Shaping a nanobody against a tail fiber assembly protein

The target is a tail fiber assembly protein from Escherichia, possibly a single domain of it: PITEAEKLFRIREAEETKNSLMQVASEHIAPLQDAVDLEIATEEENSLLEAWKKYRVLLNRVDTSTA

The starting binder is a nanobody: EVQLVESGGGLVQPGGSLRLSCAASGRILYLHTSAWFRQAPGQEREFVAGIGPLDDEILYADSVRGRFTNSRDNSKNTLYLQMNSLRAEDTAVYYCAAVLVPPAERRRDENRYDYWGQGTLVTVSS

Computed backbone of the complex, before any changes:
């Protein structure tokens, strides 16, 4: 069995990973959303925006409290 | 940064089965789009099977649908390809690949994948 210190370290690592990828997703979404808002998005930009938004929604639901 | 290592290749008779593994380090495959590609001698690399991040959609090439099963064991950070009813045309080097988020319609496009393993050889021969 793992120690309480090891459990807390793993939870922190999971939270940091989630937070980092939430930021990455947001950074990809912002310019794609701007292109859509300005009605100049390409077909690929629309598809990628949808893919990143879905990713961010699902990632946000991940529970890291139990690692 | 990320390392992908395939294993499980070998020589098998037509109609046989093999299970390929792709062990990852440095990144969590559950958070990535993952795929298997293969390349036969003298041919272009082709998509075999893929699985989206966060338990998203699983895709197969038409040529392997019903015979191959793509899966991921998140506790082991490992992608598997179970290959049944193998045929001579399945002979190839099989590669594991990963990327964070491609456009959904480009999951079959090898140019959208950032991380690649070195490959494992599968030979289907009498």
């Amino acid at each position: 069995p793992i120690t309480e210190a090891e459990k807390l370290f793993r939870i922190r690592e999971a939270e940091e990973t989630k937070n980092s990828l939430m930021q990455v997703a947001s950074e990809h979404i912002a310019p794609l959303q701007d292109a859509v808002d300005l009605e100049i998005a390409t077909e690929e930009e629309n598809s990628l925006l949808e893919a990143w938004k879905k990713y961010r929604v699902l990632l946000n639901r991940v529970d890291t409290s139990t690692a | 940064e990320v390392q992908l290592v395939e294993s499980g290749g070998g020589l098998v008779q037509p109609g046989g089965s093999l299970r390929l593994s792709c062990a990852a380090s440095g990144r969590i495959l559950y958070l990535h789009t993952s795929a298997w590609f293969r390349q036969a001698p003298g041919q272009e690399r082709e998509f075999v099977a893929g699985i989206g991040p966060l338990d998203d959609e699983i895709l197969y090439a038409d040529s392997v649908r019903g015979r191959f099963t793509n899966s991921r064991d998140n506790s082991k950070n490992t992608l598997y390809l179970q290959m049944n009813s193998l045929r001579a045309e399945d002979t190839a080097v099989y590669y594991c690949a990963a990327v964070l988020v491609p456009p959904a319609e480009r999951r079959r496009d090898e140019n959208r994948y950032d991380y690649w393993g070195q490959g494992t050889l599968v030979t289907v021969s009498s």

The site lies mostly on target helices, where L21, L48, A51, W52, Y55, L58 and L59 offer a largely hydrophobic surface. The binder covers it with L31 from CDR1, P53 and L54 from CDR2, and L100, V101 and P103 from CDR3. Binder D56, E105 and R112 add polar links to target K54, S47 and E44, respectively. Numbering runs sequentially along each chain, not by an antibody scheme. All structures here are models, and all outcomes are predicted from them rather than measured.

What happens when the first step combines L31→G in CDR1 with L54→E in CDR2? Predicted affinity decreases sharply, and the start remains the running best. Binder L31 rests against target L21, and L54 against target Y55, L58 and L59. The variant has no reliable pose, but removing one leucine side chain and putting a charge in place of the other could each spoil hydrophobic packing.

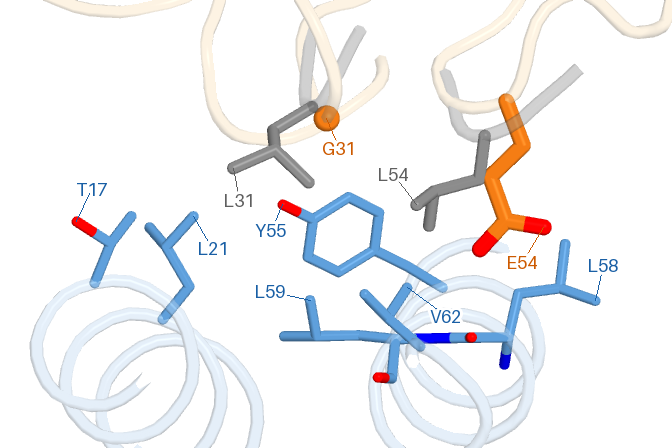
L31→G and L54→E are laid onto the earlier pose, with old side chains gray, new ones orange, and target residues including L21, Y55, L58 and L59 blue. Here and below, any dashes link polar atoms that lie close in one sampled model; the text goes by what most predictions agree on, which may be fewer bonds.

How does L100→P in CDR3 fare? It is predicted to destabilize the complex severely. Leucine lies against target L21, W52 and Y55, whereas the proline variant cannot be placed with confidence. Proline's shorter reach and constrained backbone may both be responsible.

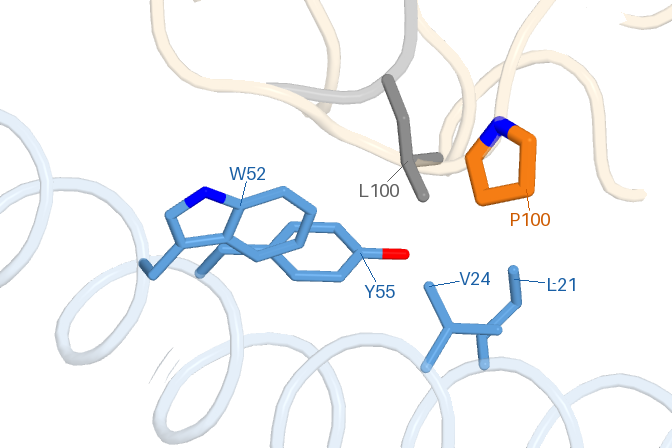
L100→P is shown with target L21, V24, W52 and Y55.

What about L100→M? This mutation is predicted to diminish binding greatly. Methionine keeps the contact with target L21 but loses W52 and Y55. Hydrophobicity alone seems insufficient, and branched leucine may fit those aromatic rings better than a flexible, unbranched chain.

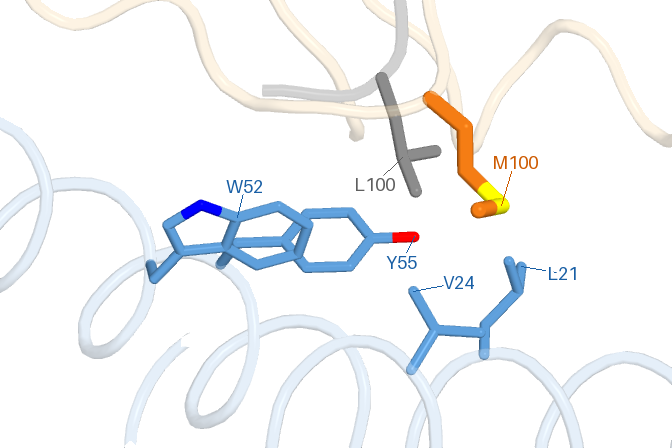
L100→M is shown with target L21, V24, W52 and Y55.

What does V101→Y do at the next CDR3 position? The variant is expected to be a much weaker binder. Valine nestles against target A51, W52 and Y55, and with tyrosine no dependable pose emerges. The space probably suits a compact side chain better than a large ring.

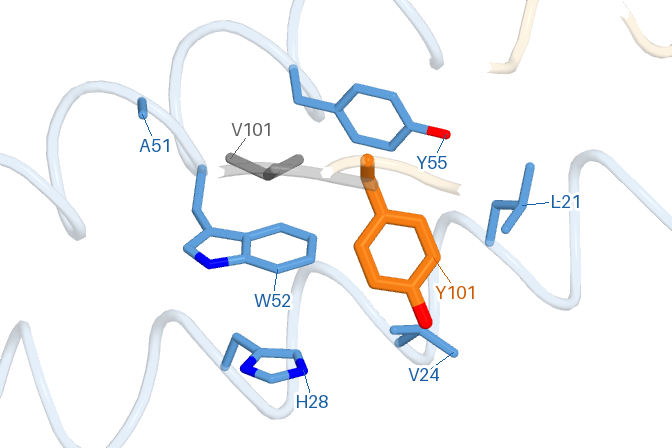
V101→Y appears among target residues including A51, W52 and Y55.

How does the complex respond to P103→Y, further along CDR3? Predicted affinity decreases. Proline touches target E44 and L48, while tyrosine retains only L48. The lost contact may matter, as may the loss of proline's restraint on the loop.

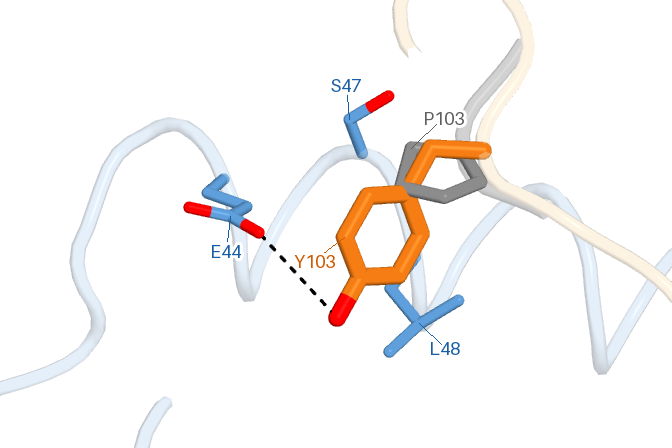
P103→Y is shown beside target E44, S47 and L48.

What follows from L100→W? Predicted affinity is about unchanged, so the running best keeps leucine. Tryptophan preserves the contacts with target L21, W52 and Y55, reaches V24 and forms a hydrogen bond to Y55. Added contacts do not necessarily bring a predicted gain.

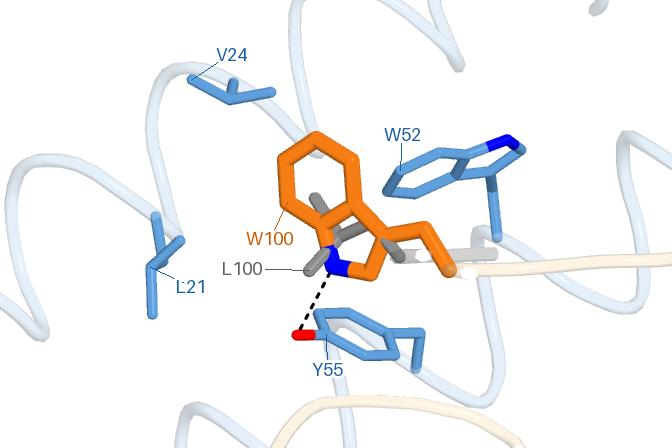
L100→W is shown with target L21, V24, W52 and Y55.

What if the mutation is P103→I? It is predicted to destabilize the complex greatly. Where proline sits against target E44 and L48, isoleucine leaves no trustworthy pose to inspect. Since an aromatic and an aliphatic replacement both fall short, proline's backbone geometry may be what counts.

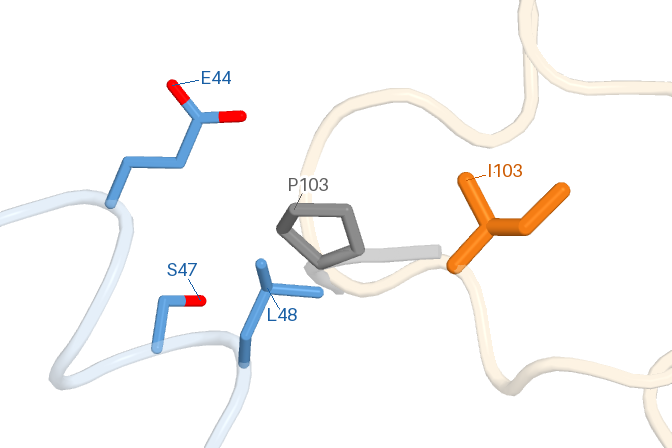
P103→I is shown beside target E44, S47 and L48.

How do L54→I and V101→P work together? The pair is predicted to diminish binding sharply. Binder I54 keeps target Y55, L58 and L59 and adds V62, but P101 holds only W52, giving up A51 and Y55. Although binder P102 gains target W52, L100 loses W52 and Y55, and P103 loses L48. This suggests a disturbed CDR3, though the step isolates neither mutation.

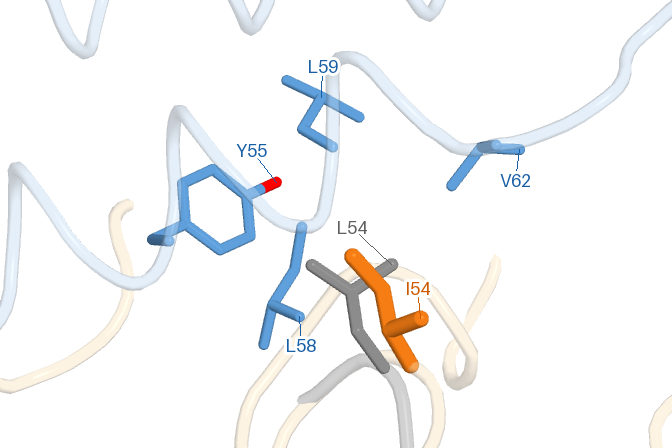
L54→I is shown with target Y55, L58, L59 and V62.

What comes of P102→V in CDR3? It is predicted to boost binding, and this variant becomes the running best. Proline only grazes target L48 and A51, and valine only grazes A51, so the contacts do not explain the gain. A change in the loop's flexibility is one possibility.

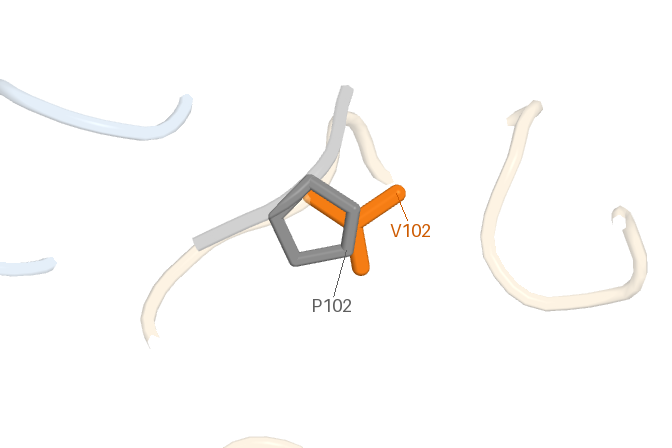
P102→V is shown with no target residue close enough to draw.

What does L31→Y in CDR1 do to this design? Predicted affinity increases, and the mutation joins the running best. Tyrosine keeps the packing against target L21 and the backbone hydrogen bond to Y55, while also reaching T17 and L59. Its broad ring plausibly covers more of the exposed helical surface than leucine can.

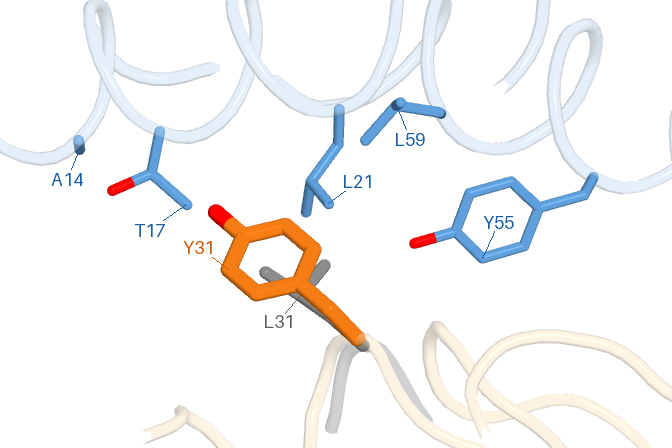
L31→Y is shown with target A14, T17, L21, Y55 and L59.

Where does pairing L54→I with P103→D lead? The result is expected to be a far weaker binder. In the running best, L54 meets target Y55, L58 and L59, and P103 now meets S47 and L48. The variant's placement is uncertain. Trading proline for a charge beside target L48 is a plausible cause, but isoleucine may share the blame.

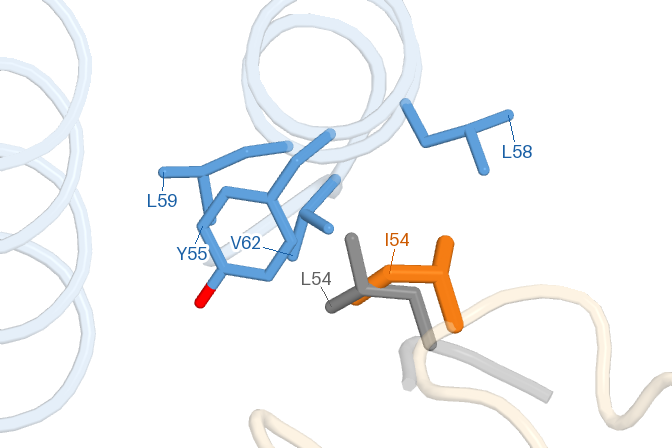
L54→I is laid onto the earlier pose beside target Y55, L58, L59 and V62.

How does Y30→L in CDR1 compare? Predicted binding holds roughly level, and the mutation is not kept. Tyrosine only brushes target V62, and leucine makes no lasting contact. Meanwhile binder D55 takes over the salt bridge to target K54 from D56 and leans on target L58.

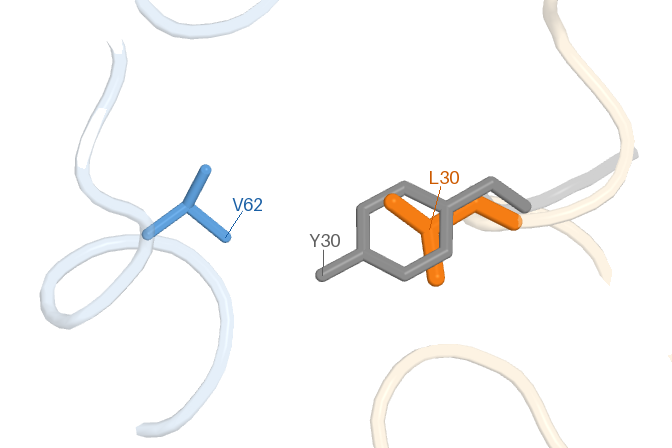
Y30→L is shown near target V62.

What happens with I28→P in CDR1 and P53→A in CDR2? Together they are predicted to stabilize the complex, and both enter the running best. Binder I28 has no steady contact and P28 just grazes target T17, while A53 lies against target Y55 as proline does. Elsewhere, binder R27 gains target L21, D55 replaces D56 as the partner of target K54, and L100 loses target Y55. The loops may be settling differently, but neither mutation can be credited alone.

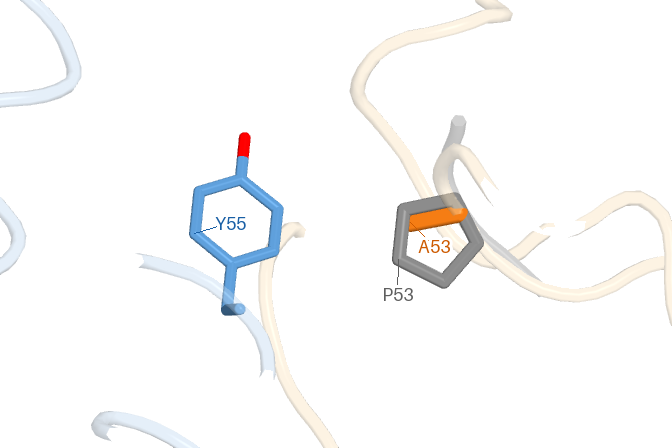
P53→A is shown beside target Y55.

What is the effect of I58→T in CDR2? Predicted affinity stays about the same, and isoleucine remains. Neither side chain makes a steady contact with the target, which probably explains why a more polar residue is tolerated.

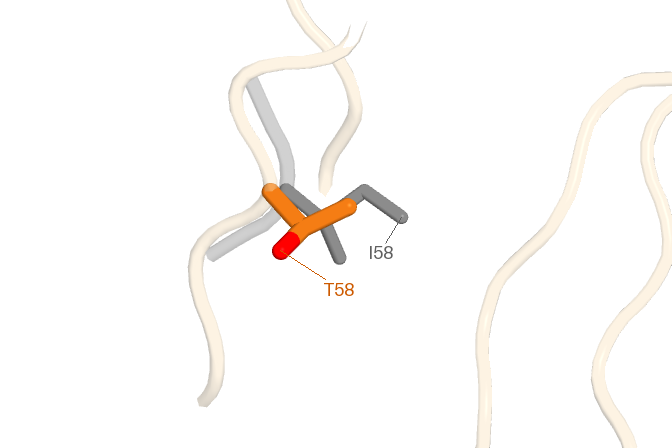
I58→T is shown with no target residue near enough to draw.

How do Y30→R in CDR1 and E105→D in CDR3 fare as a pair? The variant is expected to bind about as well, and neither mutation is carried forward. Arginine brushes target V62 much as tyrosine does. The shorter aspartate loses glutamate's hydrogen bond to target S47, while binder D55 gains packing against target K54. That hydrogen bond appears dispensable, at least in this combination.

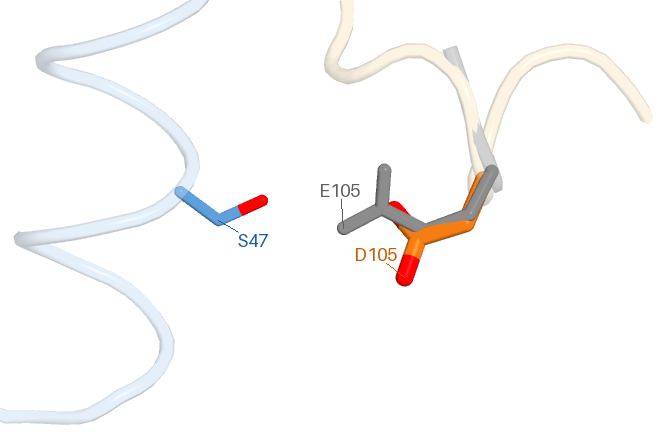
E105→D is shown beside target S47.

What does L100→W do in the present running best? It is predicted to diminish binding, so leucine stays. Leucine contacts target L21 and W52, but tryptophan now keeps only L21, and binder R27 loses its own contact with L21. The same mutation is neutral in the starting design, which suggests that the intervening changes leave the large ring less able to fit against W52.

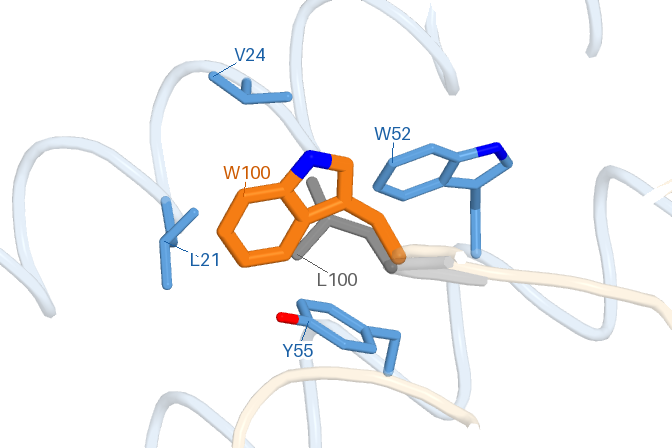
L100→W is shown with target L21, V24, W52 and Y55.

What about R112→G in CDR3? Predicted affinity is essentially unchanged, and arginine is retained. Glycine gives up the salt bridge to target E44 and makes no steady contact in its place. Water competes for exposed charges, so such a bridge may contribute little.

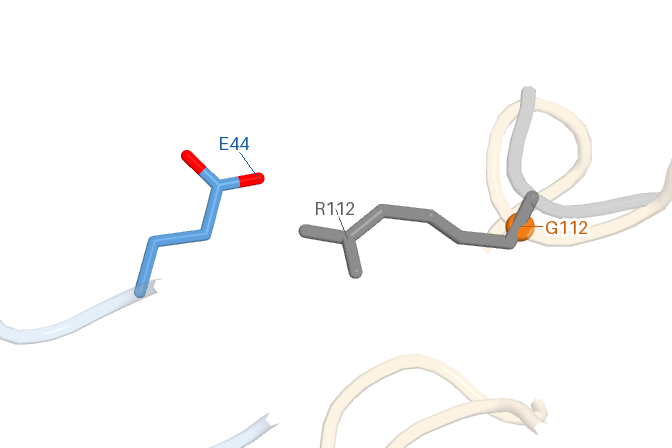
R112→G is shown with target E44.

How does T33→V in CDR1 affect the complex? Its predicted stability is about the same, and threonine stays. Neither residue holds a contact with the target. Binder D55 loses its salt bridge to target K54 without evident cost.

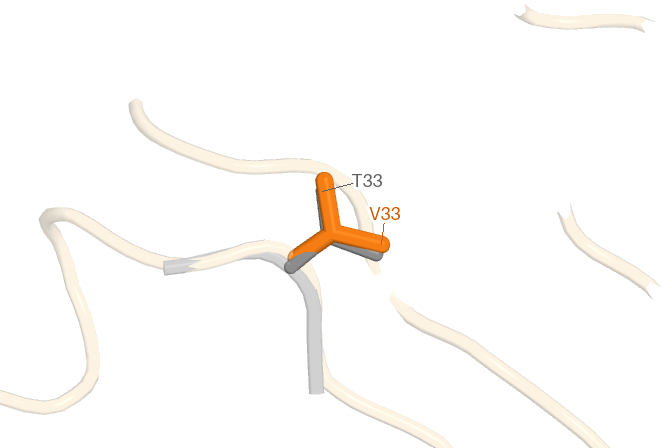
T33→V is shown with no target residue close enough to draw.

The best design overall carries I28→P, L31→Y, P53→A and P102→V. It has a confidently modeled interface and is expected to be a much stronger binder than the start: EVQLVESGGGLVQPGGSLRLSCAASGRPLYYHTSAWFRQAPGQEREFVAGIGALDDEILYADSVRGRFTNSRDNSKNTLYLQMNSLRAEDTAVYYCAAVLVVPAERRRDENRYDYWGQGTLVTVSS

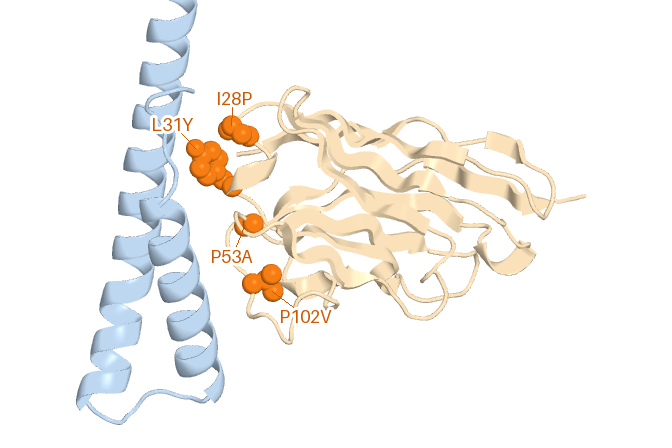
The whole final complex shows the target in pale blue and the binder in pale orange, with side chains that differ from the start as orange spheres.

The predictions favor a binder that fits closely over target L21, W52, Y55 and their hydrophobic neighbors. On the binder, that means tyrosine at 31 to span target T17, L21 and L59, leucine at 54 against Y55, L58 and L59, leucine at 100 against L21 and W52, compact valine at 101, and proline at 103 beside L48. Valine at 102 and the pairing of P28 with A53 are also favored, perhaps through loop shape. Binder positions 30, 33 and 58 tolerate the replacements tried, and the polar links to target E44, S47 and K54 seem individually less important. The changes to avoid are proline, methionine or, in the final setting, tryptophan at 100, a large ring at 101, tyrosine or isoleucine at 103, and the combination of glycine at 31 with a negative charge at 54.